A phenylalanine on a β-strand, with a leucine and a proline nearby, marked the binding site on the target, an FeS cluster biogenesis domain-containing protein from Bacillales.

Target sequence: MMNITITDRANQALEELNTVENSLLKLKYETEGCGCVVSGVNELWVVTAPDVDDIFIETNGTPILVERSKRVFLDEALTVDYSDVTQMFMLKSPNQILNPRMRLLNKVNVR

Starting minibinder, 86 residues: DIKYKYIKKNKVEVEIKDKKTGKIYKFIINIKRFENGFVAAKGFSEDEDILNRSLSSQYDKDKDLLEVYITINGEEHYFIIDLKKQ

Predicted starting complex, target first:
């Protein structure tokens, strides 16, 4: 069970920063560079297709892809926000900030 | 067993029974078609009695099927929408 809410600030930032047409948004739990899965970093990825482990999660806006196997490292209620002060996205839950400086990365044409 | 019916293009109605209370919830599932050809489920009923709900979906491109997972009050329900049956 997982819910993702996108704040109005984050929605506006996504519209301004994601210029890739016909793309999908993915909340990635990135573990590269660490042999320990529990040390991952949340990122927002712009992609063209789901990977095999991806599932769409309903939001108050566009559905967002999440890795099915990585949901255990996330909370059941998530908010994607944007900070004008840092000019970065933020991933949070009611009780904690999972990533106060979450990057939006364009993974389209990464070949 | 969960049954759904199309009420119009890209919208299905589904009834889900809460196994603990016997209450039947009605949902409208919007089928979101992305321009790149992928499909997801989005949005449902304005029923005020639905608390702690979530929805996720996975598209099977080869079979043109949309798998839908709805959790209501901690109980997960699963059904498959046949996208060819509009």
């Amino acid at each position: 069970m997982m819910n993702i809410t996108i704040t109005d600030r984050a929605n506006q930032a996504l519209e301004e920063l994601n210029t890739v047409e016909n793309s999908l948004l993915k909340l990635k739990y990135e573990t590269e560079g660490c042999g320990c899965v529990v040390s991952g970093v949340n990122e927002l990825w712009v992609v063209t297709a789901p990977d095999v482990d991806d599932i769409f999660i309903e939001t108050n806006g566009t559905p967002i892809l999440v890795e099915r196997s990585k949901r255990v490292f996330l909370d059941e209620a998530l908010t994607v926000d944007y900070s004008d002060v840092t000019q970065m996205f933020m991933l949070k839950s009611p009780n904690q900030i999972l990533n106060p400086r979450m990057r939006l990365l364009n993974k389209v044409n990464v070949r | 067993d969960i049954k759904y019916k199309y009420i119009k293009k890209n919208k299905v109605e589904v009834e889900i029974k809460d196994k603990k209370t016997g209450k039947i919830y009605k949902f409208i599932i919007n089928i979101k078609r992305f321009e790149n050809g992928f499909v997801a489920a989005k949005g449902f009923s304005e029923d005020e009695d639905i608390l702690n709900r979530s929805l996720s979906s996975q598209y099977d491109k080869d079979k043109d099927l949309l798998e839908v997972y709805i959790t209501i009050n901690g109980e997960e329900h699963y059904f498959i929408i046949d996208l060819k049956k509009q």

All structures and binding outcomes described here were predicted by computer, not measured.

In the starting model, binder strand 5 paired with the target strand through backbone hydrogen bonds, joining binder Leu55 to target Glu58 and binder Ser57 to target Phe56. Binder Phe34, Phe38 and Ala40 covered a nonpolar surface formed by target Leu24, Ala49, Pro50, Phe56 and Pro63. Every mutation was made in the binder, and each mutant was built from and compared with the current lead, the best design up to that point.

## Mutant 1

Recognition of the target was predicted to deteriorate sharply should Ala41Gly + Lys42Arg be made. On binder strand 4, Ala41 had only grazed the target, while Lys42 had hydrogen-bonded to the backbone of target Gly61. The mutant could not be placed reliably. Glycine may have loosened the strand, or arginine's broader tip may have fitted poorly.

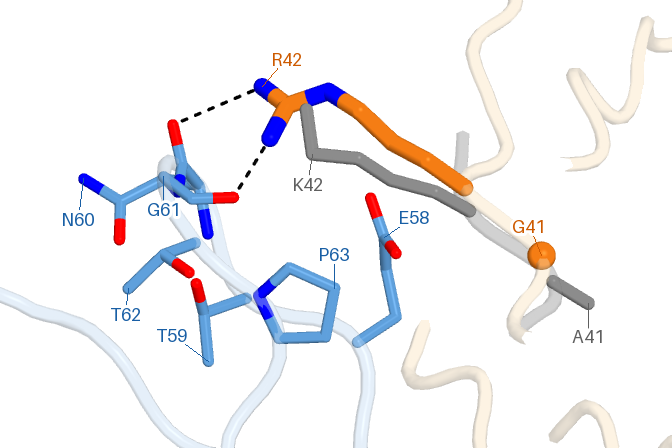
Ala41Gly + Lys42Arg beside target Glu58, Gly61 and Pro63, with old side chains gray, new ones orange and target residues blue. In every panel, a dashed line is a polar contact in that particular model; some don't hold up in repeat predictions, and the text doesn't count them.

## Mutant 2

With Ala40Val + Gly43Ala, the modelled binder held the target far less firmly. Binder Ala40 had rested against target Phe56 and Pro63, and the backbone of binder Gly43 had bonded to target Glu58. No dependable complex emerged, suggesting that at least one of these strand 4 positions lacked room for more bulk.

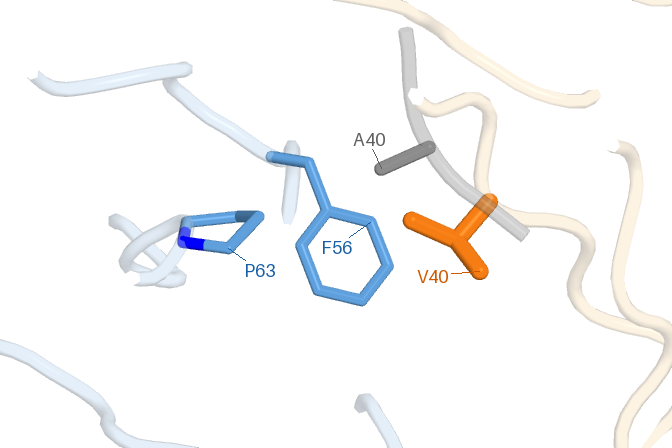
Ala40Val beside target Phe56 and Pro63.

## Mutant 3

Following Glu35Pro + Asn36Asp, the binder was expected to bind much less tightly. In a binder loop, Glu35 had touched target Asn22, and Asn36 had hydrogen-bonded to the backbone of target Asn22 and Thr48. The new arrangement was uncertain, but aspartate lacks asparagine's hydrogen-bond donor, and proline may have distorted the loop.

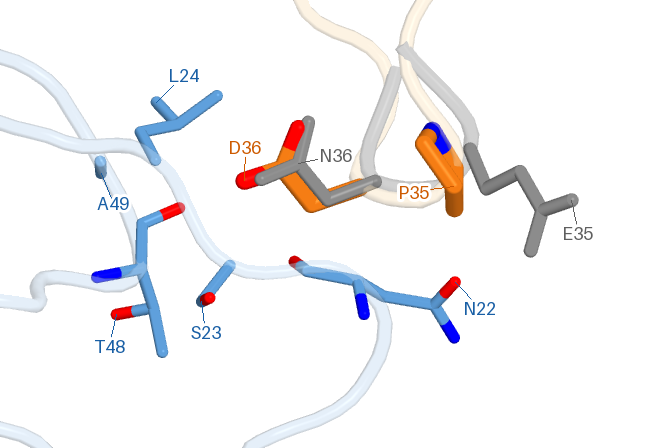
Glu35Pro + Asn36Asp, overlaid on the lead's pose, near target Asn22, Leu24 and Thr48.

## Mutant 4

The binder bearing Arg53Val + Gly74Asp was predicted to engage the target far less tightly than the current lead. Binder Arg53, on strand 5, had formed a salt bridge with target Glu58 and a backbone hydrogen bond to target Asn3. Binder Gly74, in a loop, had made no lasting contact. Without a credible model of the mutant complex, the cause remained unclear.

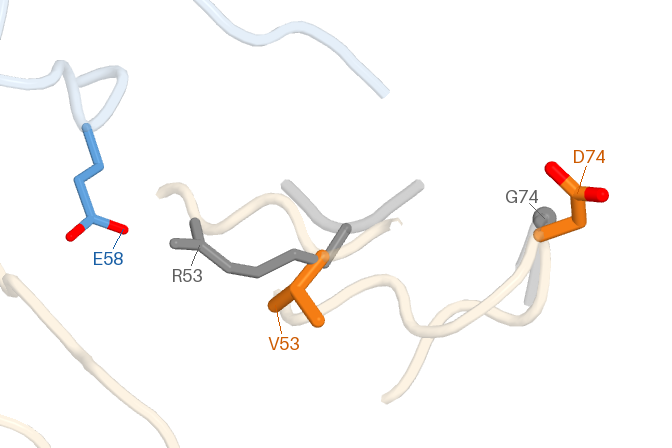
Arg53Val + Gly74Asp, shown with target Glu58.

## Mutant 5

For the binder carrying Phe38His + Val39Ile, computed association was strongly disfavored relative to the current lead. On binder strand 4, Phe38 had lain against target Leu24, Ala49 and Pro50, while Val39 had merely brushed target Phe56. No clear binding mode remained. Histidine's polar ring may have suited this nonpolar patch poorly, although the isoleucine could also have contributed.

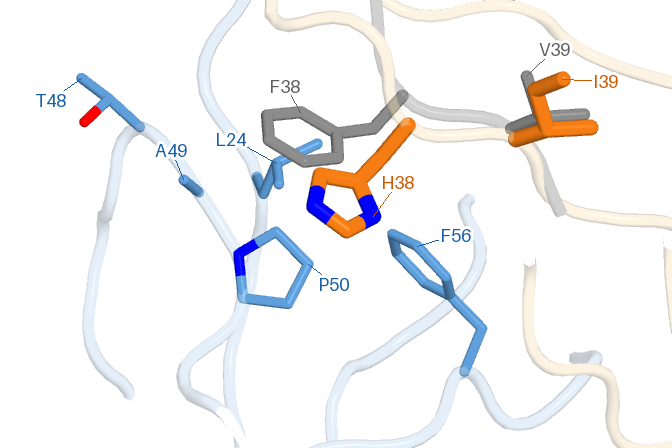
Phe38His + Val39Ile near target Leu24, Ala49, Pro50 and Phe56.

## Mutant 6

Were Phe38Glu + Ala40Ile introduced, recognition was expected to deteriorate severely. Both original side chains had covered the target's nonpolar surface, and the mutant found no convincing position there. Burying a carboxylate against target Leu24 would be costly, and isoleucine may have crowded target Phe56 and Pro63.

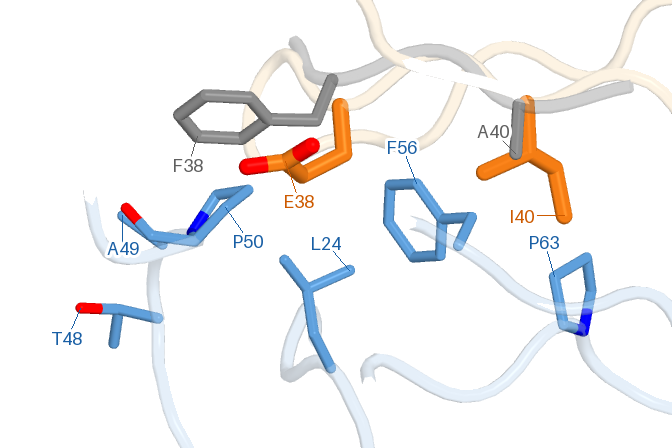
Phe38Glu + Ala40Ile, overlaid on the lead's pose, near target Leu24, Pro50, Phe56 and Pro63.

## Mutant 7

With Lys42Phe + Gln58Asp, the binder was predicted to hold the target much less firmly. Binder Gln58, on strand 5, had hydrogen-bonded to target Arg68 and the backbone of target Asp54. The mutant's placement was unresolved. Aspartate is shorter and cannot donate to a backbone carbonyl, and phenylalanine could not replace the lysine's bond to target Gly61, so either loss might have mattered.

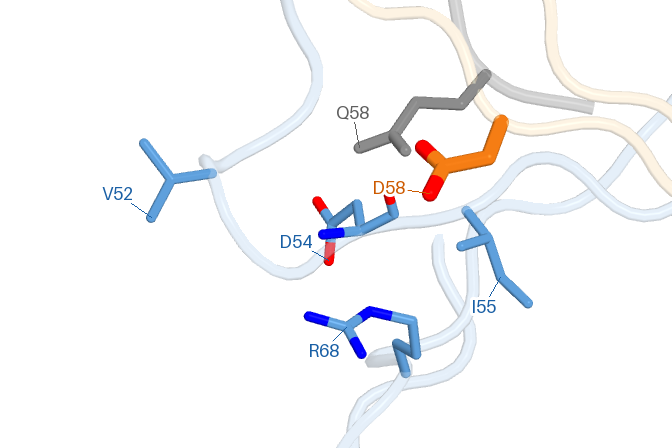
Gln58Asp near target Asp54, Ile55 and Arg68.

## Mutant 8

Following Ala40Val + Lys42Leu, predicted binding was far weaker, and no trustworthy complex formed. Valine again added branching where alanine had met target Phe56 and Pro63, while leucine removed the amino group that had reached target Gly61. Crowding, a lost hydrogen bond or both were plausible causes.

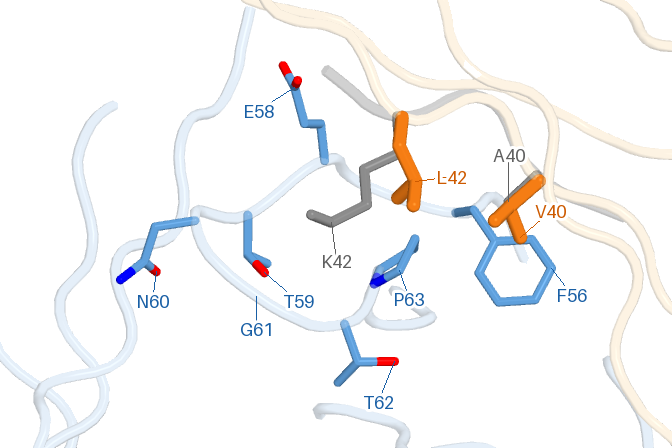
Ala40Val + Lys42Leu, overlaid on the lead's pose, near target Phe56, Gly61 and Pro63.

## Mutant 9

The binder bearing Ala40Met + Ser54Ile was computed to engage the target much less tightly than the current lead. Binder Ser54, on strand 5, had touched target Met1, but the new contacts could not be established. Even flexible methionine may have been too large for alanine's place against target Phe56, although its effect was not separated from the isoleucine's.

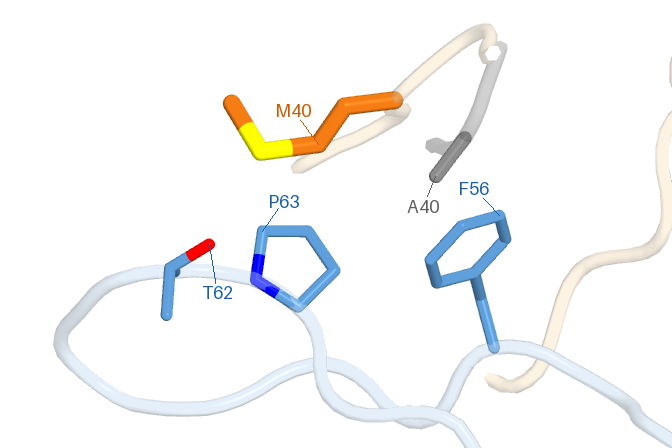
Ala40Met, overlaid on the lead's pose, beside target Phe56, Thr62 and Pro63.

## Mutant 10

For the binder carrying Glu35Asn + Arg53Tyr, predicted association was favored over the current lead. Binder Asn35 still touched target Asn22. Binder Tyr53 kept the backbone bond to target Asn3 but gave up the salt bridge to target Glu58, against which binder Lys42 now rested. The salt bridge was thus dispensable here, though the contacts did not clearly explain the gain. Both mutations were carried forward.

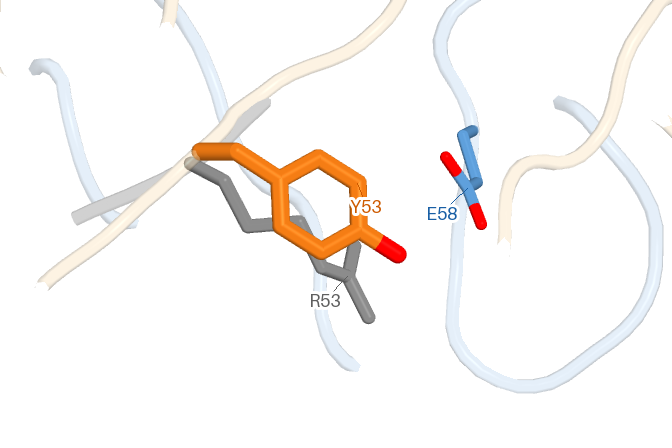
Arg53Tyr beside target Glu58.

## Mutant 11

Should Ser56Phe + Thr71Val be added to the new lead, recognition was predicted to deteriorate greatly. Binder Ser56, in the paired strand, had fitted against target Ile55 and Ile57, and binder Thr71, on strand 6, had touched target Met1. No reliable arrangement resulted. Despite its nonpolar neighbors, a phenyl ring may have been too bulky to let the strands meet.

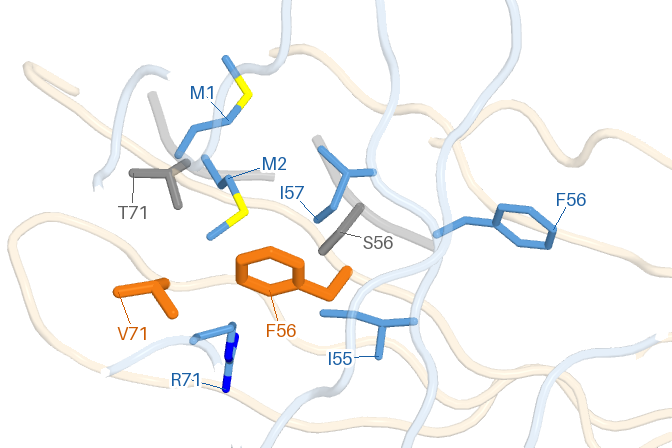
Ser56Phe + Thr71Val near target Met1, Ile55 and Ile57.

## Mutant 12

With Ala41Lys + Tyr53Ile, the binder was expected to hold the target far less firmly. Binder Ala41 had scarcely reached target Glu58, and binder Tyr53 had bonded to target Asn3 through its backbone. The mutant's position was ill defined, leaving no evidence of a new salt bridge, and the sparse earlier contacts explained little.

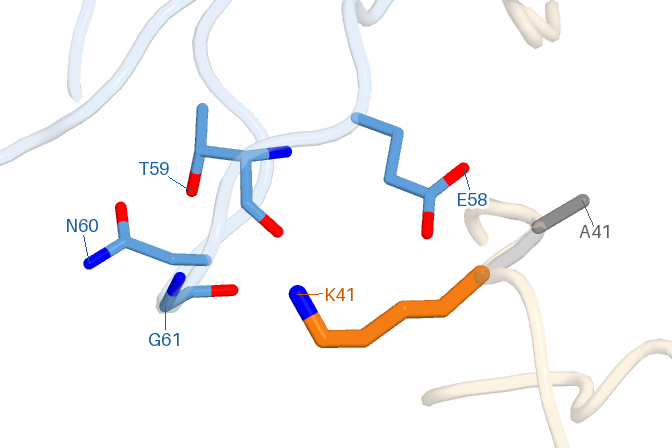
Ala41Lys, overlaid on the lead's pose, near target Glu58 to Gly61.

## Mutant 13

Following Phe38Val + Gln58Glu, the binder was predicted to bind much less tightly, with no settled orientation. Valine was probably too short to span target Leu24, Ala49 and Pro50 as the ring had. The new glutamate might have attracted target Arg68, but it lacked the amide that had bonded to the backbone of target Asp54.

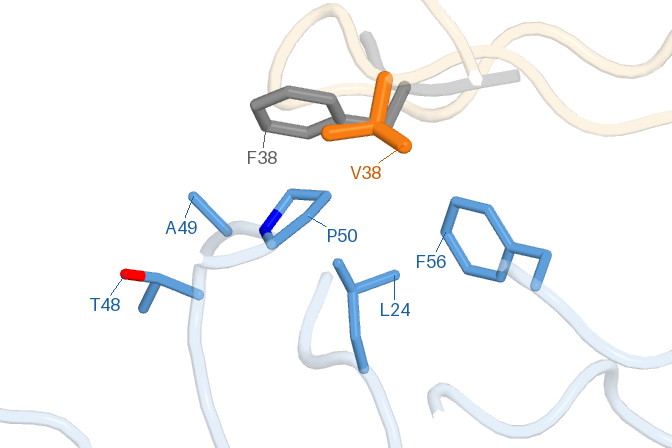
Phe38Val beside target Leu24, Ala49 and Pro50.

## Mutant 14

The binder bearing Ile31Pro + Phe38Tyr was predicted to engage the target more tightly than the current lead. Binder Tyr38 preserved the aromatic cover over target Leu24, Ala49 and Pro50, with no hydrogen bond to the target evident for its hydroxyl. Binder position 31, on strand 3, made no persistent contact before or after.

Elsewhere, binder Lys42 gained a hydrogen bond to the backbone of target Thr59, and binder Asn52 met target Met1. The binder may have shifted slightly, though neither mutation could be credited alone. This mutant became the current lead.

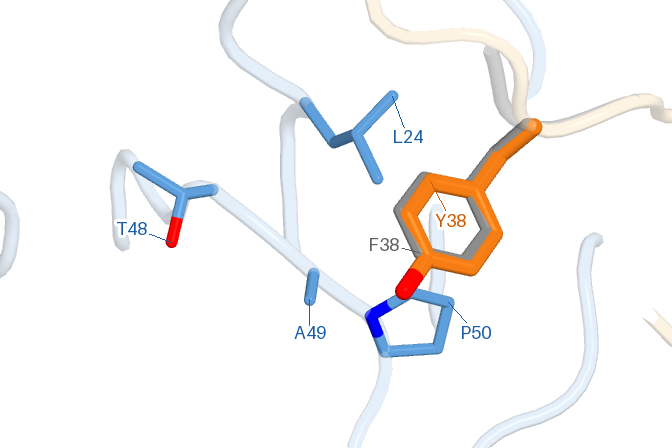
Phe38Tyr beside target Leu24, Ala49 and Pro50.

## Mutant 15

For the binder carrying Phe34Asn + Lys42Pro, modelled association was heavily disfavored relative to the current lead. Binder Phe34, on strand 3, had spanned target Leu24, Phe56 and Pro63, and binder Lys42 had bonded to the backbone of target Thr59 and Gly61. No credible complex remained. Asparagine offered little nonpolar surface, while proline removed the amino group and may have disrupted strand 4.

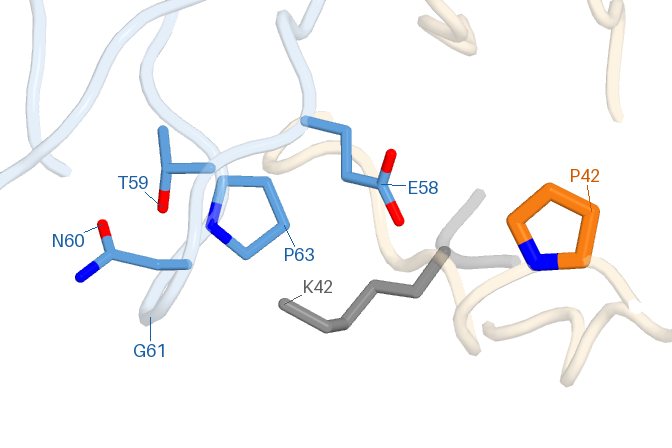
Lys42Pro, overlaid on the lead's pose, near target Thr59, Gly61 and Pro63.

## Mutant 16

Recognition was expected to deteriorate markedly should Phe34Tyr + Tyr53Val be made. Binder Tyr53 had by now only skimmed target Met1, Asn3 and Glu58, and the mutant could not be positioned with confidence. A hydroxyl at binder position 34 may have been unwelcome among nonpolar neighbors. However, every mutant with a β-branched residue at binder position 53 had fared badly, so valine was also suspect.

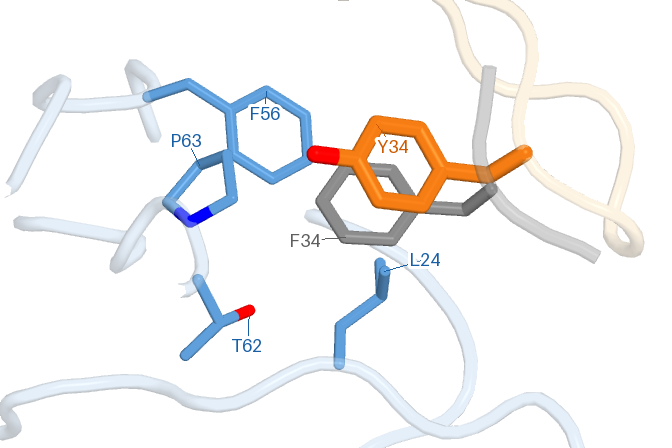
Phe34Tyr among target Leu24, Phe56 and Pro63.

## Mutant 17

With Phe34Leu + Tyr69Phe, the modelled binder held the target far less firmly. Binder Leu34 retained target Phe56 and Pro63 but lost Leu24, and binder Tyr38 exchanged target Leu24 for Phe56. Binder Lys42 also left target Pro63. On strand 6, binder Phe69 kept target Ile55 and added contact with Arg68.

New hydrogen bonds, from binder Tyr53 to target Asn3 and binder Ser54 to target Met2, did not compensate. Poorer coverage of target Leu24 was one plausible cause.

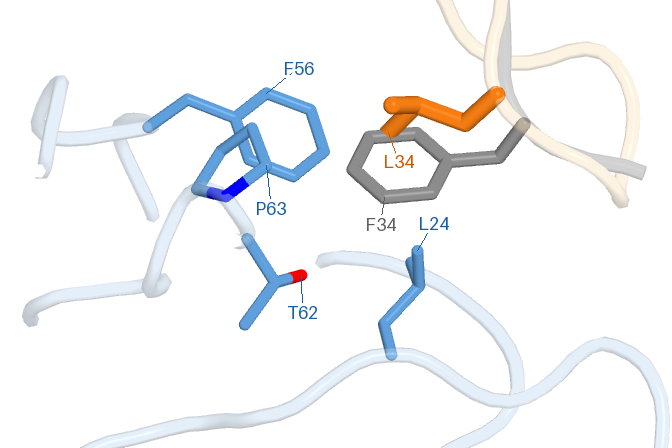
Phe34Leu among target Leu24, Phe56 and Pro63.

## Mutant 18

Following Phe34Ile + Thr71Gln, the binder was computed to bind much less tightly. Binder Ile34 reached target Leu24 and Phe56 but not Pro63. Binder Gln71 added a hydrogen bond to the backbone of target Met1, yet binder Asn36 lost its bond to target Asn22, and binder Lys42 lost target Gly61 and Pro63. Like leucine, isoleucine seemed unable to span the patch that phenylalanine had covered.

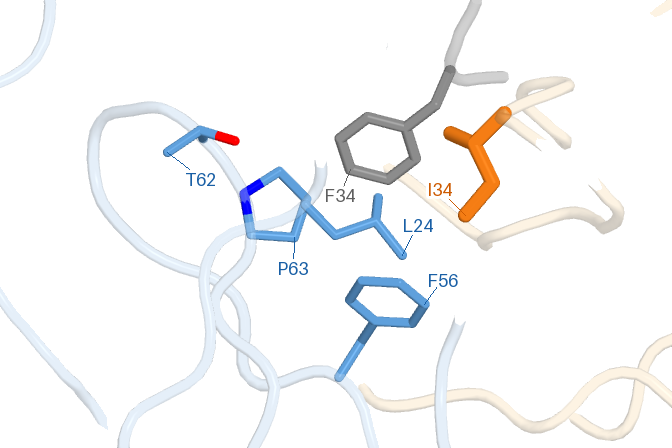
Phe34Ile among target Leu24, Phe56 and Pro63.

## Mutant 19

The binder bearing Tyr38Lys + Lys42Pro was predicted to engage the target far less tightly than the current lead, and its placement was unreliable. A charged chain replaced the ring over target Leu24, Ala49 and Pro50, while proline could not supply the bonds to target Thr59 and Gly61. Either change might have sufficed.

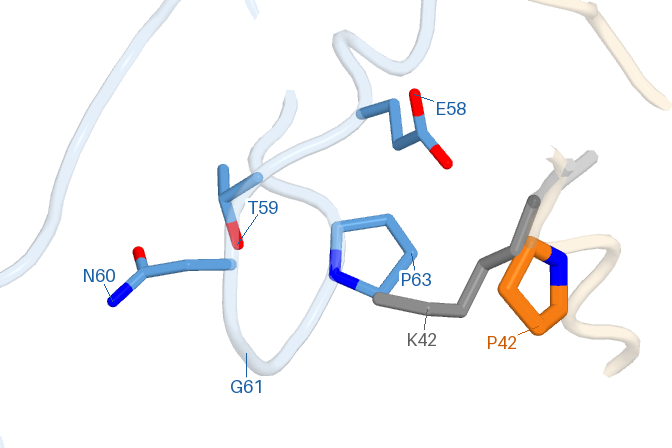
Lys42Pro, overlaid on the lead's pose, beside target Thr59, Gly61 and Pro63.

## What the target wanted from a binder

The best design was mutant 14, which carried Ile31Pro + Glu35Asn + Phe38Tyr + Arg53Tyr. Its interface was modelled with confidence, and its predicted binding was far better than that of the starting design.

Final sequence: DIKYKYIKKNKVEVEIKDKKTGKIYKFIINPKRFNNGYVAAKGFSEDEDILNYSLSSQYDKDKDLLEVYITINGEEHYFIIDLKKQ

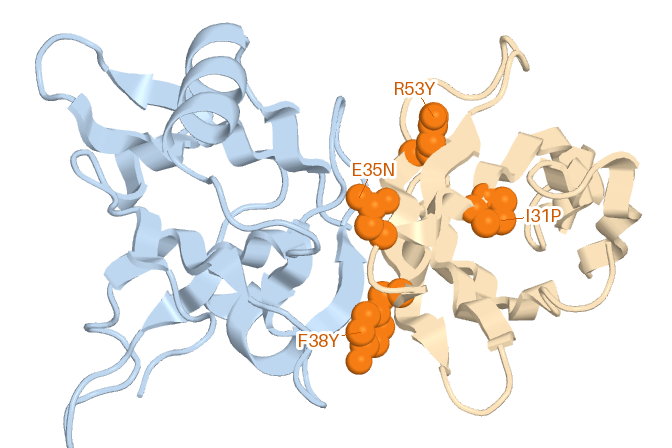
The final complex, with the target pale blue, the binder pale orange and side chains that differ from the start as orange spheres.

Because mutations always came in pairs, preferences at single positions remained inferences. The predictions favored a binder that paired its Leu55 and Ser57 backbone with the target strand and covered the adjoining nonpolar surface with aromatic rings: phenylalanine at position 34 across target Leu24, Phe56 and Pro63, and tyrosine or phenylalanine at 38 over target Leu24, Ala49 and Pro50. Small residues, binder Ala40, Gly43 and Ser56, appeared to allow a close approach. Around them, binder Asn36, Lys42 and Gln58 supplied hydrogen-bond donors for the target backbone. Asparagine at binder position 35 and tyrosine at 53 were favored together, even at the cost of a salt bridge.

The predictions disfavored binders with aliphatic or more polar replacements at 34, small or charged residues or histidine at 38, added bulk at 40 or 56, β-branching at 53, acidic residues at 36 or 58, and any of the replacements tried for Lys42.